Target, a dinitrogenase iron-molybdenum cofactor biosynthesis domain-containing protein from unclassified Bacteroidota (possibly a single domain): MIKIAIPCSCNNTIEEYFEKGQQYLLITIINNIIVNKELIKITGGCAFKTNVLEILNNHKIKLLLVNSISEKINCLLNYYGIAIIKNCKGDINNLIDLYLSGDLELLNKKELEQQIN

Starting binder, a 125-residue nanobody: QVQLVESGGGLVQAGGSLRLSCAASGRTSELELSGWFRQAPGKEREFVAAILLKDDSTYYADSVKGRFTISRDNAKNTVYLQMNSLKPEDTAVYYCAAPDRGRRGSSRSFWDYYWGQGTQVTVSS

Backbone model:
Amino acid sequence: MIKIAIPCSCNNTIEEYFEKGQQYLLITIINNIIVNKELIKITGGCAFKTNVLEILNNHKIKLLLVNSISEKINCLLNYYGIAIIKNCKGDINNLIDLYLSGDLELLNKKELEQQIN
Amino acid sequence: QVQLVESGGGLVQAGGSLRLSCAASGRTSELELSGWFRQAPGKEREFVAAILLKDDSTYYADSVKGRFTISRDNAKNTVYLQMNSLKPEDTAVYYCAAPDRGRRGSSRSFWDYYWGQGTQVTVSS
């Protein structure tokens, strides 16, 4: 069983900057099957990163999907046992599909290489 | 096609126990997971427990861990939820569910589930 968090905007797309996220979609997965979805709104804004960390830890989140995140916050979350998949863009449902098929990290890497070209 | 039928709900005093059953029929051989969900009045449906049908691995929501036990009888295609130390906050309609994974080319992020009709569990104080 794995619990995943995705910072989301009101139009069901991933938040561009993790630090600006004010709500999170929490997903519980068993054997590549989604068994629960929960939307959580964060009070206190993005200036209180330790508040977000406490919320993620209390929900036993082990994986975070983000578009952009500062290296300092990335290291902090990793220190607390939260793995991060970066360069996630667009519609949250598509990102979840890519994660469940095992293609999310590969696609993100390929898209980054095309942008550098 | 899979049909799921719950039974065993009812009224019980706090601290009591109740056992729910979920009988499955139809094309049950393709099921990977079976589980229990519940919905209290005015709340969203929430995950309670699941069992993987390949190896009987079990999973629980934190709110029921240590009090509820999911199990199955493969010969009867039946999944059970033993609910012990029941609390008033456990009052809900309990649904048996199994995901439908047999679809071609479909998105996995919006899984269809086979759902039972639900069985009411009421825990009085």
């Amino acid at each position: 069983m794995i619990k995943i968090a995705i910072p989301c905007s009101c139009n069901n797309t991933i938040e561009e900057y993790f630090e600006k996220g004010q709500q999170y979609l929490l997903i519980t997965i068993i054997n590549n099957i989604i068994v629960n979805k929960e939307l959580i709104k964060i009070t206190g804004g993005c200036a209180f990163k330790t508040n977000v960390l406490e919320i993620l830890n209390n929900h036993k989140i082990k994986l975070l999907l983000v578009n952009s995140i500062s290296e300092k916050i990335n290291c902090l979350l990793n220190y607390y046992g939260i793995a991060i998949i970066k360069n996630c863009k667009g519609d949250i449902n598509n990102l979840i599909d890519l994660y469940l098929s095992g293609d999310l990290e590969l696609l993100n890497k390929k898209e980054l290489e095309q942008q550098i070209n | 096609q899979v049909q799921l039928v719950e039974s065993g709900g009812g009224l019980v005093q706090a601290g009591g126990s109740l056992r729910l059953s979920c009988a499955a029929s139809g094309r049950t051989s393709e099921l990977e997971l079976s589980g229990w969900f519940r919905q209290a009045p005015g709340k969203e449906r929430e995950f309670v427990a699941a069992i993987l049908l390949k190896d009987d691995s079990t999973y629980y929501a934190d709110s029921v861990k240590g009090r509820f036990t999911i199990s199955r009888d493969n010969a009867k295609n039946t999944v059970y939820l033993q609910m012990n130390s029941l609390k008033p906050e456990d009052t809900a309609v309990y649904y048996c569910a199994a995901p439908d994974r047999g679809r071609r080319g479909s998105s996995r992020s919006f899984w269809d589930y086979y759902w039972g009709q639900g069985t009411q569990v009421t825990v009085s104080s």

The site centred on the target's strand residues Ile30, Ile33, Ile34 and Val35, next to a helix bearing Asn93 and Asp97. The binder covered the strands with Leu33 (CDR1), Phe47 (framework), Leu52 and Tyr59 (CDR2), while CDR3 reached both strands and helix. Numbering is sequential along each chain and follows no antibody scheme.

All structures and binding changes came from computational prediction, and none was measured. Each mutant was compared with the parent sequence, meaning the best design up to that point.

## Mutant 1

Arg108Tyr/Trp111Ile within CDR3 favored predicted binding. Arg108 had only grazed target Asp97, whereas Tyr108 hydrogen-bonded to it through the backbone and packed against target Leu100 and Ser101. Ile111 kept the tryptophan's contact with target Ile33, and binder Asp62 gained a salt bridge to target Lys3. Better coverage of the helix may have helped, although the mutations were not separated. This became the parent sequence.

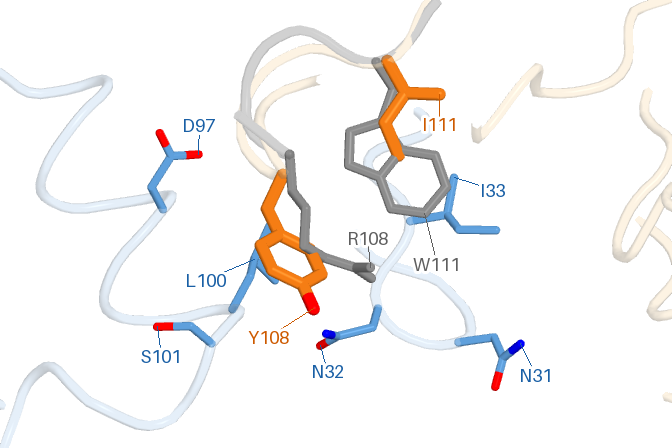
Arg108Tyr/Trp111Ile, with old side chains in gray, new ones in orange and target residues, including Ile33, Asp97 and Leu100, in blue. The close-ups each come from a single predicted structure, whose polar contacts are dashed; the text follows the consensus of the predictions, so the two can differ.

## Mutant 2

Following Ser107Phe/Ser109Gly, modelled binding was sharply reduced. Both CDR3 serines had hydrogen-bonded to target Asp97, and Ser109 had also packed against target Asn93 and Ile96. The mutant could not be placed reliably, perhaps because it lost both hydroxyls while adding a bulky ring and a flexible glycine. It was dropped.

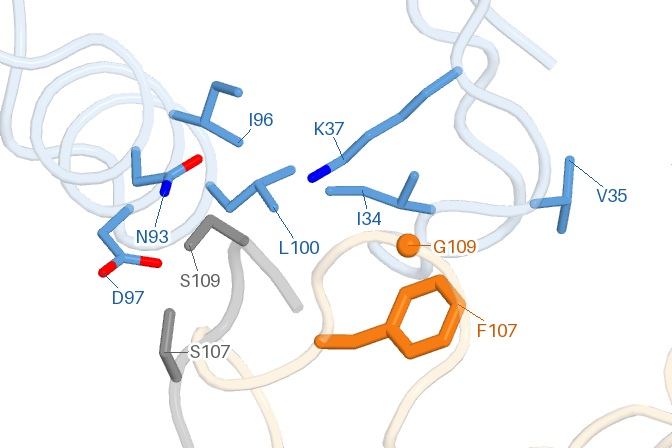
Ser107Phe/Ser109Gly laid onto the parent's pose, near target Asn93, Ile96 and Asp97.

## Mutant 3

For Tyr59Leu/Tyr113Gly, the computed verdict was strongly unfavorable. Tyr59 in CDR2 had rested on target Met1 and Ile30, and Tyr113 in CDR3 had hydrogen-bonded to the backbone of target Ile34. No dependable binding mode emerged, and losing either ring could have been responsible. The parent sequence stayed.

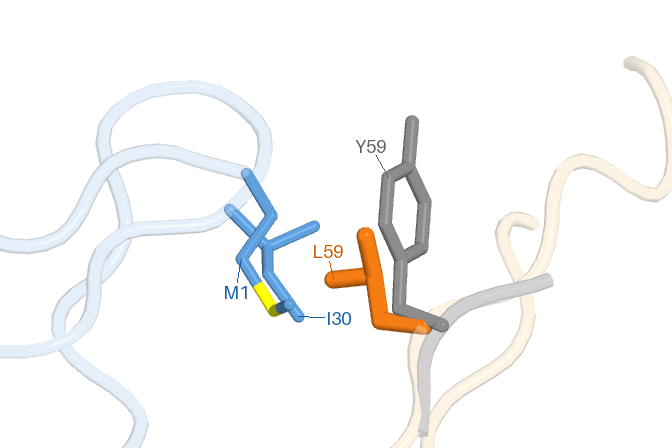
Tyr59Leu laid onto the parent's pose, beside target Met1 and Ile30.

## Mutant 4

Arg104Tyr/Tyr113Trp left the nanobody a stronger predicted binder. CDR3 position 104 had no stable target contact with either residue. Trp113 gave up the hydrogen bond to target Ile34 and packed on target Ile33 and Val35, while binder Phe110 picked up contact with target Asn93. A broad ring plausibly suited these branched hydrophobic residues, though an indirect effect of Tyr104 remained possible. Both mutations were carried forward.

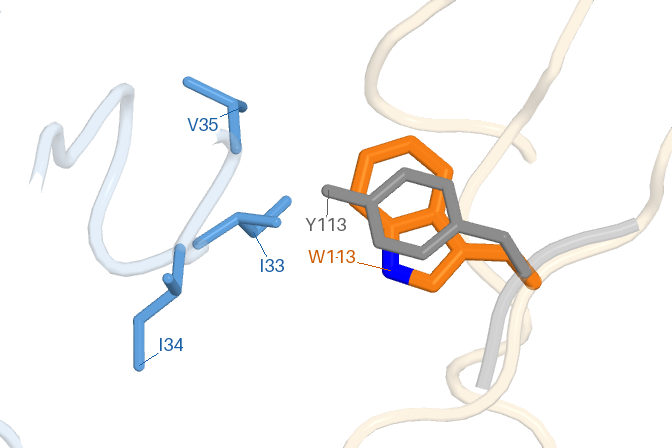
Tyr113Trp beside target Ile33, Ile34 and Val35.

## Mutant 5

Arg101Leu/Ser107Val, both in CDR3, left predicted binding about where it was. Leu101 packed on target Ile33, which the arginine had only brushed. Val107 could not keep the serine's hydrogen bond to target Asp97, and binder Leu52 lost contact with target Ile30. The gain and losses may have cancelled, and the parent sequence was kept.

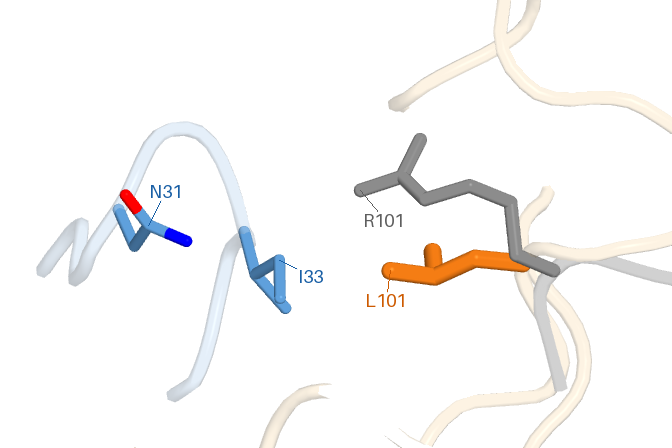
Arg101Leu beside target Asn31 and Ile33.

## Mutant 6

Tyr59Arg/Ser107Gly strongly disfavored binding in the model, and no reliable pose was found. The pair removed the ring lying on target Met1 and Ile30 and the hydroxyl bonded to target Asp97. Since Mutant 5 had tolerated losing that hydroxyl, suspicion fell on placing a charge against nonpolar side chains, or on glycine loosening CDR3. Neither mutation was retained.

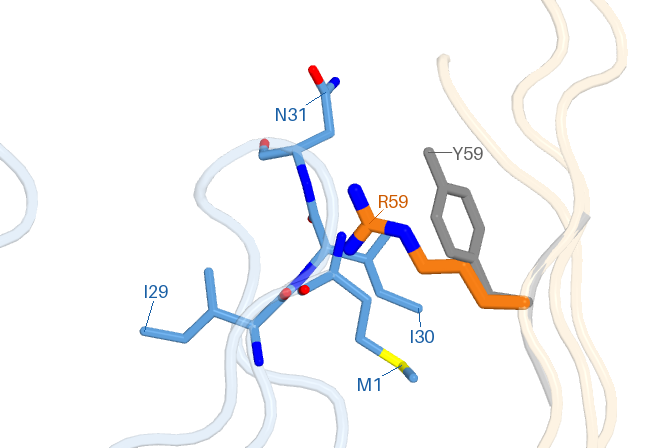
Tyr59Arg laid onto the parent's pose, near target Met1, Ile30 and Asn31.

## Mutant 7

After Leu33Phe/Ala50Val, predicted binding fell steeply. Binder Leu33 had packed on target Ile30 and Ile33, with Ala50 of CDR2 just reaching target Ile30. Both replacements were hydrophobic but larger, so crowding around Ile30 may explain why the mutant had no trustworthy placement. The parent sequence stood.

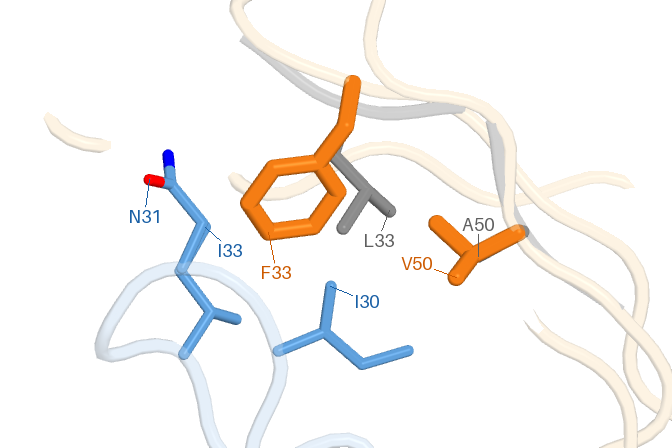
Leu33Phe/Ala50Val laid onto the parent's pose, near target Ile30, Asn31 and Ile33.

## Mutant 8

For Tyr108Arg/Ile111Tyr, the computed verdict was neutral. The restored arginine kept the backbone hydrogen bond to target Asp97 and the packing on Leu100, losing only Ser101. Tyr111 packed on target Ile33, where Ile111 by now had no lasting contact. Tyrosine was therefore not essential at 108 in this setting, perhaps because arginine's long aliphatic stem could also cover Leu100. The parent sequence was unchanged.

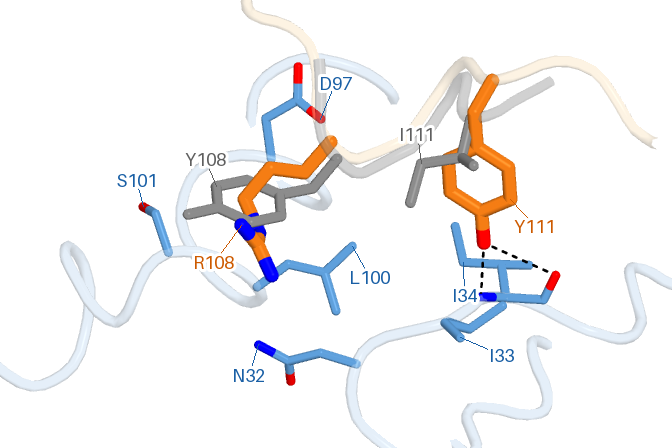
Tyr108Arg/Ile111Tyr near target Ile33, Asp97, Leu100 and Ser101.

## Mutant 9

Ser109Val/Phe110Asn made the nanobody a stronger binder by prediction. Val109 lost the serine's side-chain hydrogen bond to target Asp97 but kept the backbone one, and its packing spread from target Ile96 to include Asn93 and Asp97. Asn110 gave up the phenylalanine's contact with target Asn93. Valine's fit against the helix was the likelier cause, though it was not tested alone. This became the parent sequence.

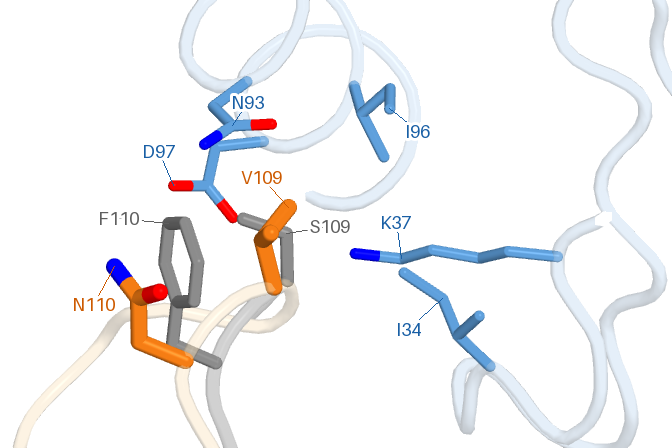
Ser109Val/Phe110Asn near target Asn93, Ile96 and Asp97.

## Mutant 10

Ala50Phe/Trp113Val worsened modelled binding. The binder adopted a different pose, with Phe50 on target Lys72, Cys75, Leu76 and Tyr79, and Val113 also on Tyr79. A large ring may not have fitted where alanine approached target Ile30, and valine offered less surface than tryptophan to target Ile33 and Val35. The mutant was set aside.

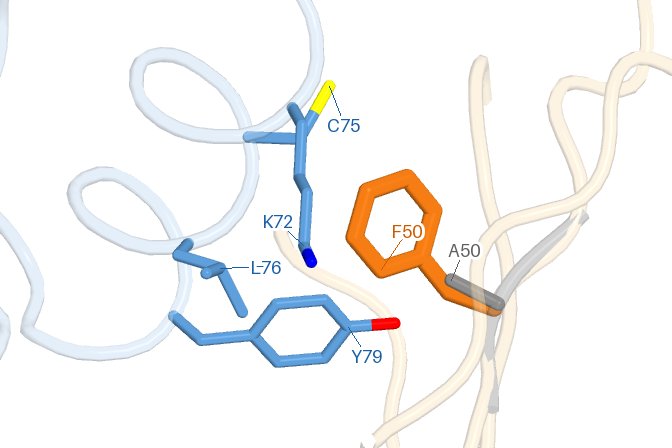
Ala50Phe with the old binder laid onto the new pose, near target Lys72, Cys75, Leu76 and Tyr79.

## Mutant 11

Tyr108Val/Val109Tyr within CDR3 disfavored predicted binding. Tyr109 kept the backbone bond to target Asp97, reached target Ile34 and Lys37, and hydrogen-bonded to target Asn93. Val108 held only target Leu100, losing Asn32, Ser101 and its own backbone bond to Asp97. Elsewhere, binder Arg101 gained contacts with target Asn31 and Ile33, while binder Leu33 lost target Ile33. The losses apparently outweighed the gains, and the parent sequence stayed.

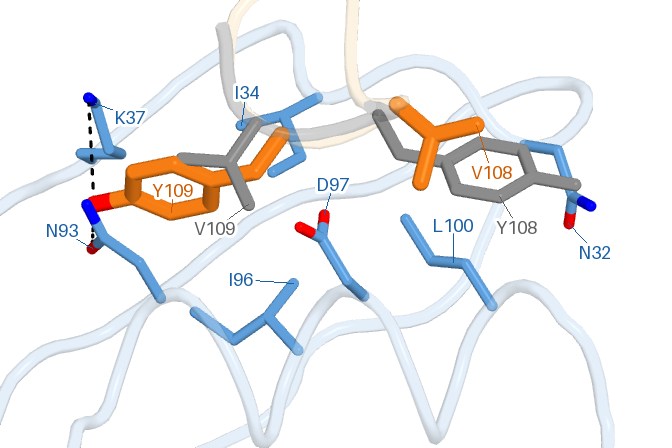
Tyr108Val/Val109Tyr near target Lys37, Asn93, Asp97 and Leu100.

## Mutant 12

Following Ser107His/Val109Tyr, computed binding was essentially unaltered. His107 only skimmed target Asp97, where serine had made a hydrogen bond. Tyr109 extended to target Leu25, Ile27, Ile34 and Lys37 while keeping Asn93, Ile96 and the backbone bond to Asp97. A ring could thus be accommodated here, which pointed tentatively to Val108 as the liability in Mutant 11. The pair was not adopted.

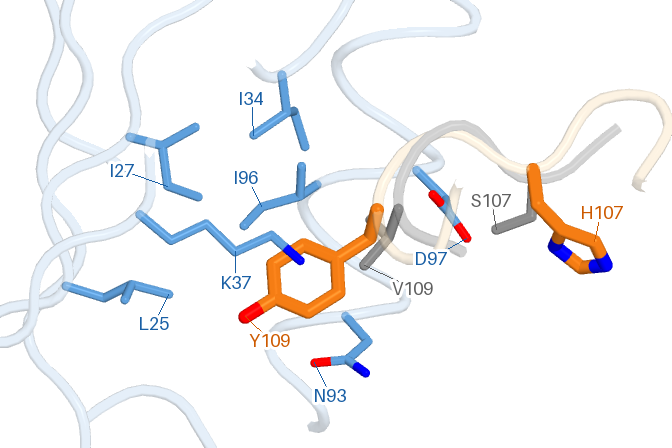
Ser107His/Val109Tyr near target Leu25, Ile27, Lys37, Ile96 and Asp97.

## Mutant 13

For Leu52Val/Tyr59Lys in CDR2, the predicted verdict was heavily unfavorable, with no credible pose. Leu52 had packed on target Asn31, and the shorter valine may have fallen out of reach. Lysine replaced the flat ring on target Met1 and Ile30 with a flexible, charged chain, probably a poor match. The parent sequence was kept.

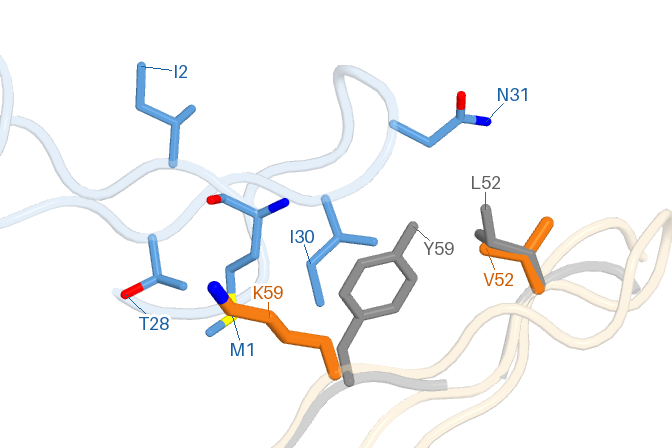
Leu52Val/Tyr59Lys laid onto the parent's pose, near target Met1, Ile30 and Asn31.

## Mutant 14

Tyr59Leu/Tyr108Ile left the nanobody a far weaker predicted binder that could not be positioned with confidence. The pair removed one ring from target Met1 and Ile30 and another from target Asn32, Leu100 and Ser101. Hydrophobicity alone appeared insufficient at one or both positions, and isoleucine at 108 shared the short, branched shape of the valine in Mutant 11. The mutant was discarded.

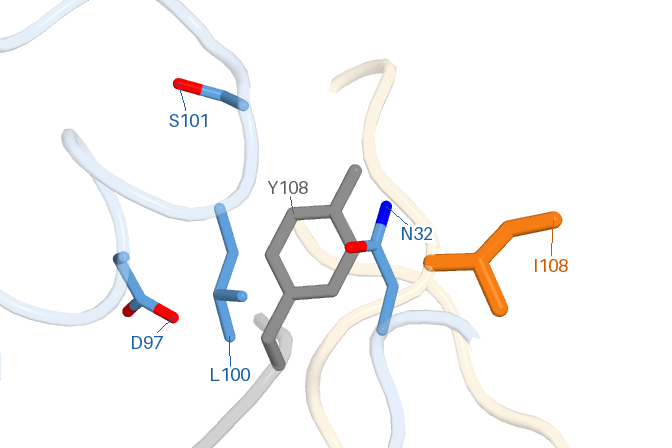
Tyr108Ile laid onto the parent's pose, near target Asn32, Asp97, Leu100 and Ser101.

## Mutant 15

Glu30Ser/Val109Pro worsened binding in the model. Binder position 30, in CDR1, made no consistent contact either way. Pro109 lost the valine's packing on target Asn93, Ile96 and Asp97 and its backbone hydrogen bond, as might be expected of a residue with no amide hydrogen. Binder Tyr108 also lost target Asn32 and Leu100, and binder Leu33 lost target Ile33, although binder Arg101 gained contacts with target Asn31 and Ile33. Proline probably distorted the loop, and the parent sequence stayed.

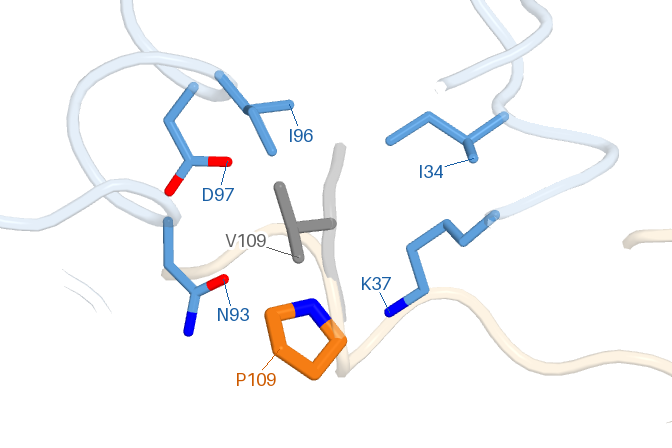
Val109Pro near target Asn93, Ile96 and Asp97.

## What the predictions favored

The best design was Mutant 9: QVQLVESGGGLVQAGGSLRLSCAASGRTSELELSGWFRQAPGKEREFVAAILLKDDSTYYADSVKGRFTISRDNAKNTVYLQMNSLKPEDTAVYYCAAPDRGRYGSSYVNIDWYWGQGTQVTVSS

It carried Arg104Tyr/Arg108Tyr/Ser109Val/Phe110Asn/Trp111Ile/Tyr113Trp, all in CDR3. Its predicted binding was far better than that of the starting design, with moderate confidence in the interface.

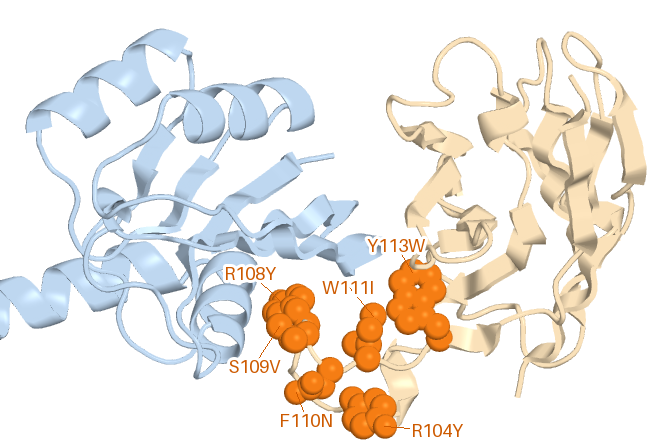
The final complex, with the target in pale blue, the binder in pale orange and side chains that differ from the start as orange spheres.

On the target's strands, the predictions favored close hydrophobic cover of Ile30, Ile33 and Val35, supplied by binder Leu33, Phe37, Phe47, Pro99 and a large ring at 113, with tryptophan in the best design. Binder Tyr59 on target Met1 and Ile30 looked especially worth preserving: every mutant that replaced it lost a reliable pose, though each carried a second mutation. Nearby, the acidic binder Asp62 paired with target Lys3 and Lys60.

On the helix, the predictions favored backbone hydrogen bonds from binder positions 108 and 109 to target Asp97. Position 108 suited a long side chain, tyrosine or arginine, over target Leu100. Position 109 suited valine against target Ile96, with tyrosine tolerated alongside His107. The hydrogen bond from binder Ser107 appeared dispensable when packing was gained elsewhere.

The changes to avoid, all inferred from paired mutations, were replacing Tyr59, adding bulk at binder positions 33 and 50, shrinking 113, placing short branched residues at 108, and introducing glycine at 107 or 109 or proline at 109.